Side-chain requirements of an antibody Fv directed at HipA

The site on Protein HipA poses a problem of polar recognition. Its helices and connecting loops present glutamines, acidic residues and arginines, with few hydrophobic side chains, so an antibody must replace the hydrogen bonds these groups would otherwise make with water. All structures and binding effects described here were computed, and none was measured.

Target sequence: MNMPNELNTRSERVVEEIRAEMARQQITVDALSEQSGIPISTLRRSVKGHRPFTINELFVITRLLDTTVVKIIQRTEDRLAA

Starting Fv: VH: QVQLVQSGAEVKKPGESVKVSCKASGYTFTTYLIHWVRQAPGQGLEWMGWINPSDGETQYNEKFKGRVTITADKSTSTAYMELSSLRSEDTAVYYCARSNKNLAYWGQGTTVTVSS VL: DIQMTQSPSSLSASVGDRVTITCKASQNIDKYLAWYQQKPGKAPKLLISSASRLQSGVPSRFSGSGSGTDFTLTISSLQPEDFATYFCQQTYSDLTTFGQGTKVEIK

Folding the sequences together gives this model.
Amino acid sequence: MNMPNELNTRSERVVEEIRAEMARQQITVDALSEQSGIPISTLRRSVKGHRPFTINELFVITRLLDTTVVKIIQRTEDRLAA
Amino acid sequence: QVQLVQSGAEVKKPGESVKVSCKASGYTFTTYLIHWVRQAPGQGLEWMGWINPSDGETQYNEKFKGRVTITADKSTSTAYMELSSLRSEDTAVYYCARSNKNLAYWGQGTTVTVSS
Amino acid sequence: DIQMTQSPSSLSASVGDRVTITCKASQNIDKYLAWYQQKPGKAPKLLISSASRLQSGVPSRFSGSGSGTDFTLTISSLQPEDFATYFCQQTYSDLTTFGQGTKVEIK
């Protein structure tokens, strides 16, 4: 189903921020799957932007990345405002 | 128990190549990045690059790009670093290390001496 | 490249002294900084991650602080086993870099 362009853009930016944080933490999708308990195939799809993260997944992933959902959302909003 | 065991010391001449191995055990080899870091005598730590063993993706320090090749063999849980066109300033201890956020697990180091 | 500059390059101290080592980044690296200890002939040992998170098994006399560009490693009461070289590392960029090291010697 088509989502409004604005909603799709924000979702894509959240994924981009998660990938950027994974790079800064030098942590792989495989390691996040192992530590979060999220199945590797599911997590790969979300990190690639082919499946949205659920709210619960965002809380778990951001905690493992030593950050917060609030910080990730803030970075997303800051990028969109620039 | 996570362990990284490196190959033994090497003595090389300028212009030759060296290939250092790093055998991992105690964890799933493909899950974490393997970094290579070197240290010349009396000097600091110098990052050379990393490999993701799951897909072979690498990142190299520009200083070594063109001379360094990092590889991994999933079947033996072993990472390799090959440095070509050796110079005397490449004399150093070469370490492999596993990252999960930071480099918590290190190999014992491999001394490479380049002398004429 | 993000350059990491440590100060001092070396210092002499006595057992029981408070030791402070600084690390300055050439740009804002937020909290993405680690500290390592290295003794002669040994691999580096991770002490601190994320600027201030003490690694398991590391004595509580070690602490890290700072964010942005200025970071500090503090040893509150130096012990004989703490004479070593200390390195900071930034992981903010894909091209991770180490500081040049700070050697802590017996006075």

Heavy- and light-chain residues carry the prefixes H: and L:, and target residues carry none. Numbering is sequential along each chain rather than by an antibody scheme. Each round mutated the running best, initially the starting Fv, and was compared with it.

In round 1, H:L33Y was predicted to hinder binding. This CDR-H1 leucine packed against Q26 and T28, as did the tyrosine. Although H:K101 gained packing on Q25, three hydrogen bonds disappeared: H:Y32 to E34, H:S99 to the Q26 backbone and L:T91 to the R24 backbone. The larger ring may have pushed these partners out of register.

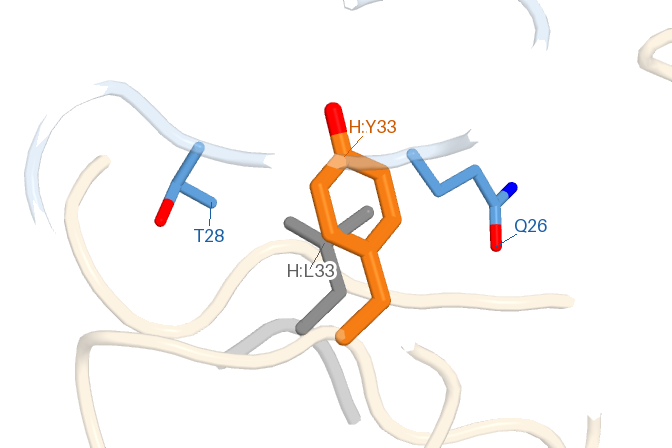
H:L33Y beside Q26 and T28, with the old side chain gray, the new one orange and target residues blue. Here and below, any dashes link polar atoms that lie close in one sampled model; some don't hold up in repeat predictions, and the text doesn't count them.

Introducing L:T91I in round 2 lowered predicted binding sharply. The CDR-L3 threonine had hydrogen-bonded to the R24 backbone and packed against Q26, whereas the mutant could not be placed reliably on the target. Isoleucine keeps the branched shape but is larger and lacks the hydroxyl, and either difference could have mattered.

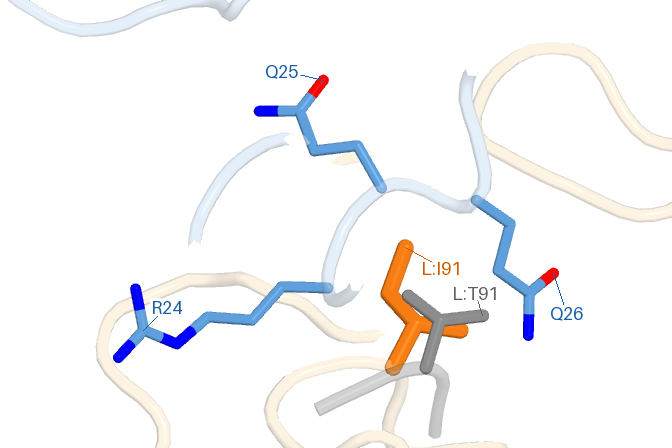
L:T91I with target residues R24, Q25 and Q26.

The H:S54L variant of round 3 was modelled as an impaired binder. The CDR-H2 serine grazed D30, and leucine only brushed D30 and R44, a charged pair with little to offer a hydrocarbon. Elsewhere, H:H35 gained packing on Q26 while L:T91 lost it, and L:S50 formed a hydrogen bond to D66.

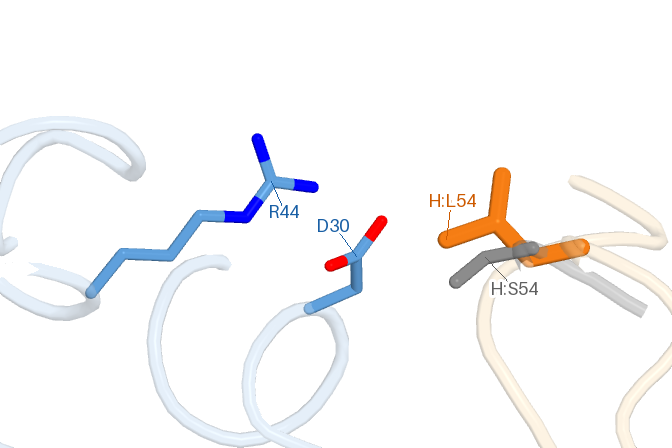
H:S54L near D30 and R44.

For L:T91D in round 4, the computed verdict was much worse binding. The threonine contacts with R24 and Q26 gave way to an uncertain binding mode. Polarity alone appeared insufficient, perhaps because a carboxylate is costly to bury and cannot donate a hydrogen bond as a hydroxyl does.

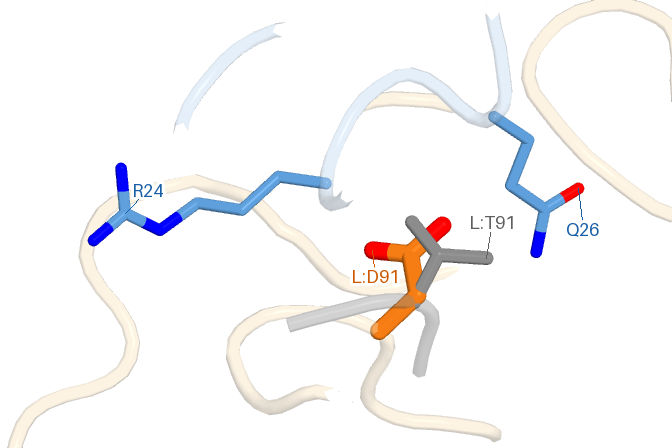
L:T91D with R24 and Q26.

In round 5, L:Y32E was predicted to hinder binding severely. The CDR-L1 tyrosine had hydrogen-bonded to E21 and packed against E21 and R24. No dependable complex emerged with glutamate, which removed the ring and would have brought a negative charge near E21.

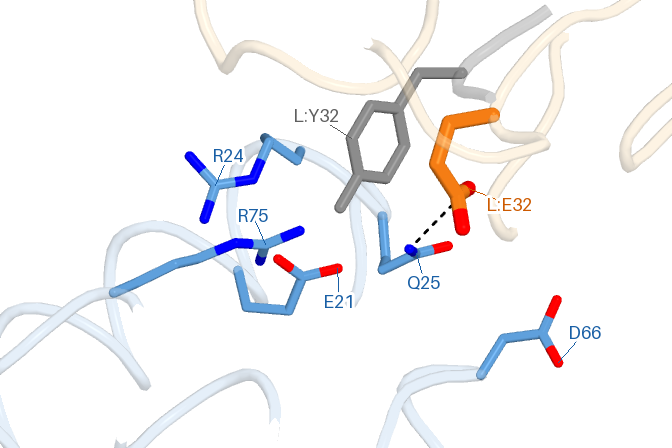
L:Y32E among E21, R24, Q25, D66 and R75.

Introducing L:L95Q in round 6 raised predicted binding, and the mutation was carried forward. Neither leucine nor glutamine at this CDR-L3 position made lasting contact with the target, although L:Y32 gained a hydrogen bond to R75. Any benefit was presumably indirect, and the contacts did not establish its cause.

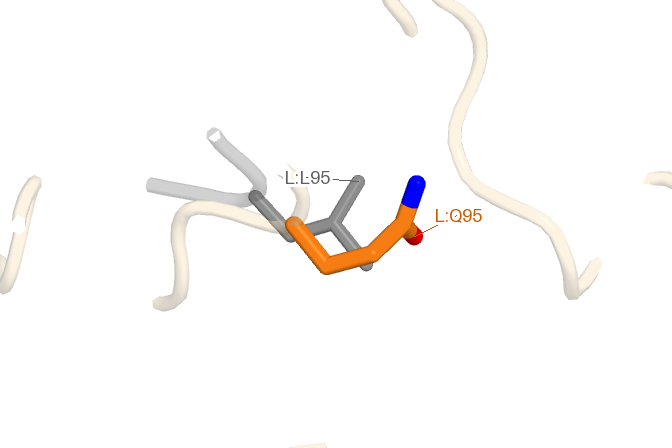
L:L95Q, with no target residue close enough to be drawn.

The H:N102G variant of round 7 was modelled as an improved binder and became the running best, retaining L:L95Q. The CDR-H3 asparagine had only skimmed Q25 and Q26, and glycine skimmed Q25 alone. Its neighbor H:K101 gained packing on D66, while H:S54 lost a hydrogen bond to D30. Removing the side chain may have let the loop settle more favorably.

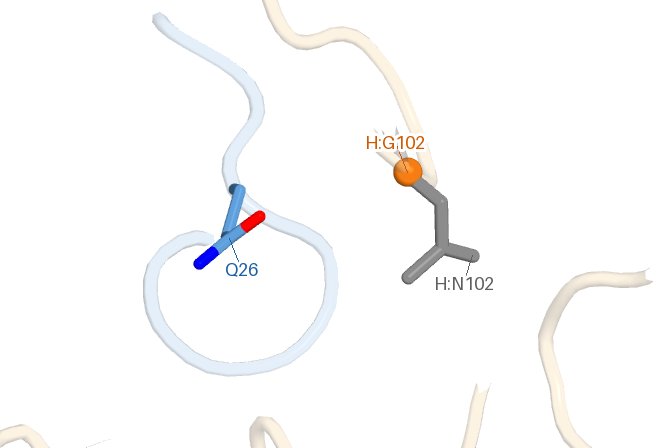
H:N102G near Q26.

For H:Y32L in round 8, the computed verdict was much worse binding. This CDR-H1 tyrosine had packed on A31 and hydrogen-bonded to E34, whereas leucine made only glancing contact with T28 and A31. H:T31 also lost its packing on A31, and L:K31 came close to the like-charged K71. The ring and hydroxyl together probably anchored the loop against this helix.

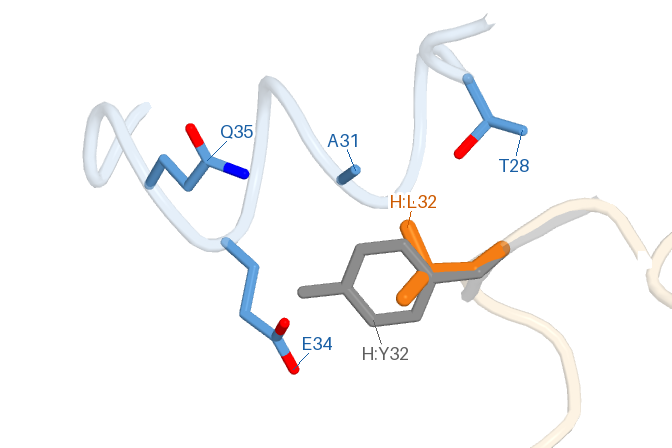
H:Y32L with T28, A31, E34 and Q35.

In round 9, H:T31S was predicted to be binding-neutral and was not retained. Serine preserved the backbone hydrogen bond to T28 and the packing on D30. It exchanged packing on A31 for a hydrogen bond to E34, apparently an even trade for this CDR-H1 position.

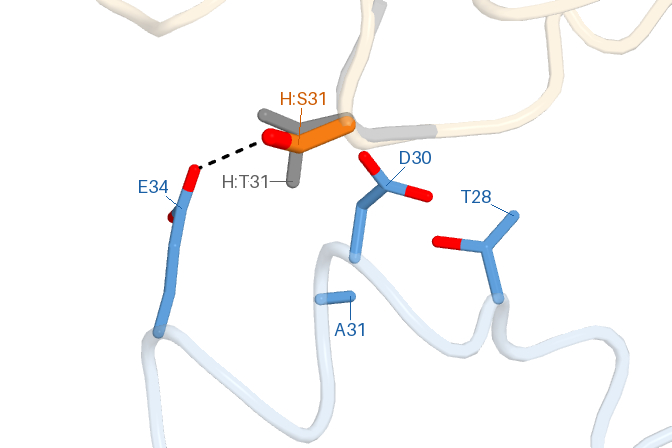
H:T31S with T28, D30, A31 and E34.

Introducing L:R53T in round 10 left predicted binding essentially intact, and the running best was unchanged. The CDR-L2 arginine had packed against D66 and formed a salt bridge with it, while threonine made no persistent contact. The bridge may have contributed little because H:K101 also paired with D66.

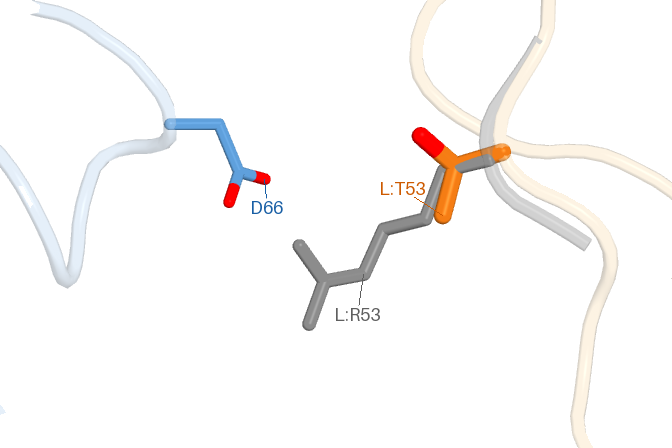
L:R53T near D66.

The L:Y32W variant of round 11 was modelled as an impaired binder. Tryptophan kept the packing on E21 and R24 and extended it to Q25, but lost the tyrosine's hydrogen bonds to E21 and R75. Around D66, L:K31 gained packing and L:S50 a hydrogen bond, while H:K101 lost packing. Extra aromatic surface apparently could not replace the phenolic hydroxyl.

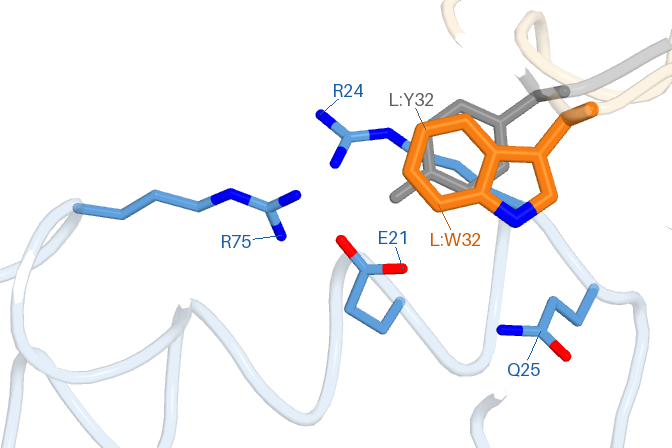
L:Y32W with E21, R24, Q25 and R75.

For L:Y32K in round 12, the computed verdict was much worse binding. The tyrosine's contacts with E21, R24 and R75 were replaced by no credible docked arrangement. Lysine might have complemented E21, but it would also have faced two arginines. With both charges faring worse than tryptophan, this position appeared to need a neutral ring.

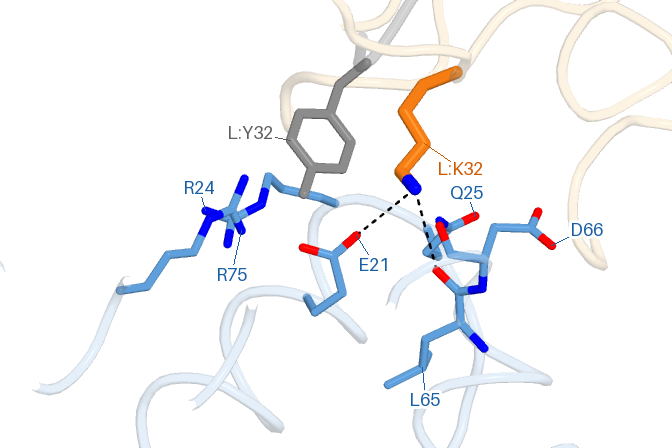
L:Y32K among E21, R24, Q25, L65, D66 and R75.

In round 13, L:T91A was predicted to hinder binding. Alanine lost the hydrogen bond to the R24 backbone and made only faint contact with R24 and Q26, although H:S99 gained packing on Q26. The penalty was smaller than with isoleucine or aspartate, suggesting that the hydroxyl mattered and that added bulk or charge cost more than a vacancy.

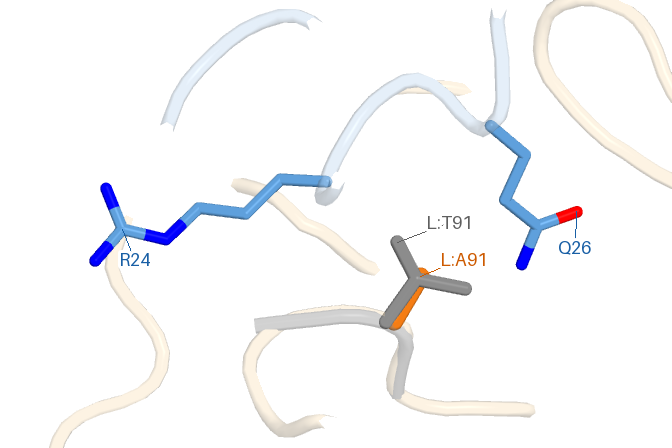
L:T91A with R24 and Q26.

Introducing H:K101G in round 14 lowered predicted binding sharply. Glycine kept the main-chain hydrogen bond between CDR-H3 and Q25, but lost the lysine's hydrogen bond to the L64 backbone and both its packing and its salt bridge with D66. A new bridge from L:K31 to D66 did not compensate, which suggested that the lysine's reach and placement mattered beyond its charge.

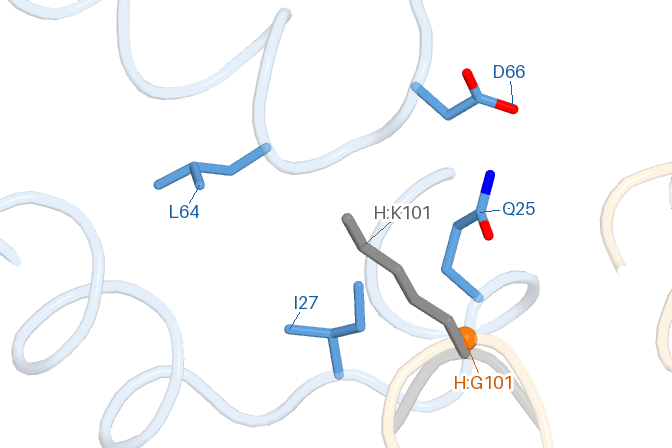
H:K101G with Q25, I27, L64 and D66.

The H:T30H variant of round 15 was modelled as an equivalent binder and was not carried forward. Threonine and histidine both merely grazed D30, consistent with a tolerant position at the edge of the CDR-H1 contact.

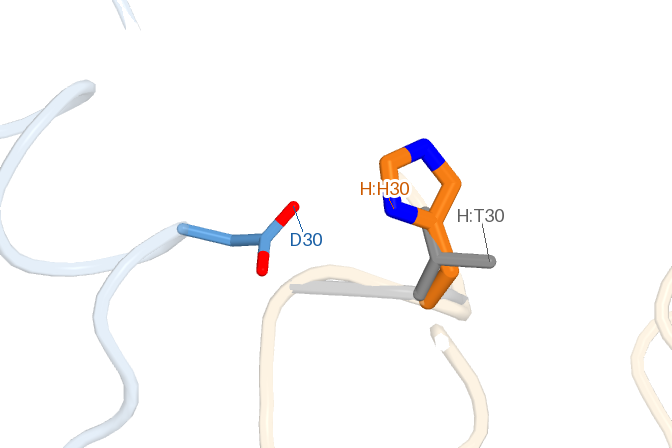
H:T30H near D30.

For L:Y92H in round 16, the computed verdict was steady binding, and the running best stood. The CDR-L3 tyrosine packed on R24, which the smaller histidine only brushed. That packing therefore seemed to contribute little.

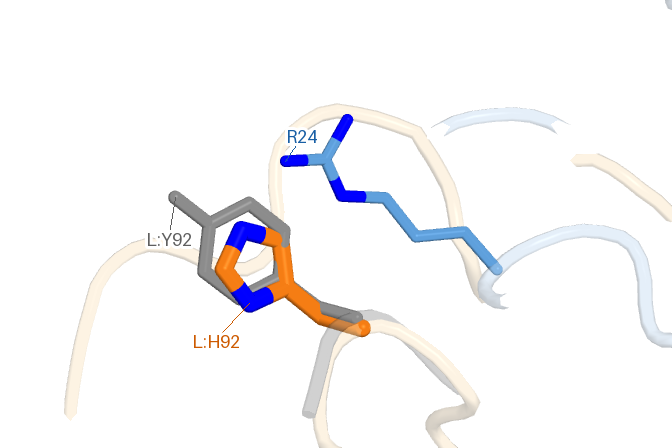
L:Y92H beside R24.

In round 17, H:G102S was predicted to hinder binding. Slight contact with Q25 was replaced by slight contact with Q26, and H:K101 gained packing on I27, changes that did not explain the decline. Since glycine outperformed both asparagine and serine, the loop may have favored its backbone freedom or its lack of a side chain.

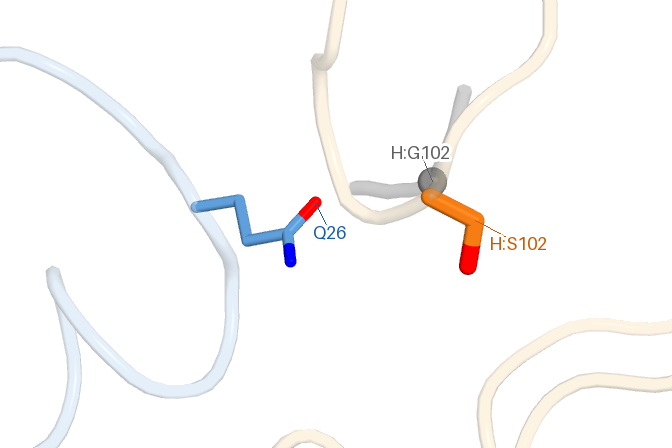
H:G102S near Q26.

The best design overall was the Fv carrying L:L95Q+H:N102G. It was predicted to bind far better than the starting Fv, with a confidently modelled interface, although neither mutated residue made substantial contact with the target.

Final Fv: VH: QVQLVQSGAEVKKPGESVKVSCKASGYTFTTYLIHWVRQAPGQGLEWMGWINPSDGETQYNEKFKGRVTITADKSTSTAYMELSSLRSEDTAVYYCARSNKGLAYWGQGTTVTVSS VL: DIQMTQSPSSLSASVGDRVTITCKASQNIDKYLAWYQQKPGKAPKLLISSASRLQSGVPSRFSGSGSGTDFTLTISSLQPEDFATYFCQQTYSDQTTFGQGTKVEIK

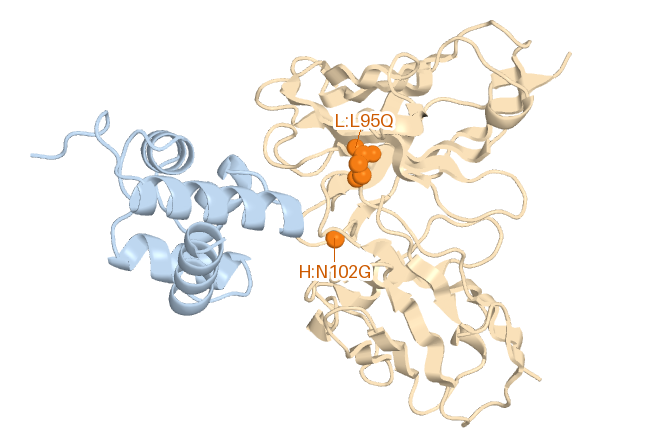
The final complex, with the target pale blue, the binder pale orange and side chains that differ from the start shown as orange spheres.

Overall, the predictions favored precisely placed polar groups supported by packing. The interface rested on a lysine at H:101 reaching D66 and the L64 backbone, a tyrosine at L:32 linking E21, R24 and R75, a tyrosine at H:32 spanning A31 and E34, and a threonine at L:91 meeting the R24 backbone and Q26. Away from the main contacts, they favored glycine at H:102 and glutamine at L:95, while H:30, H:31, L:53 and L:92 each tolerated the substitution tried. They argued against larger side chains in place of H:L33 and H:S54, either charge at L:32, and bulk or negative charge at L:91. Above all, they disfavored removing the tyrosine and threonine hydroxyls or the lysine side chain at the four anchoring positions.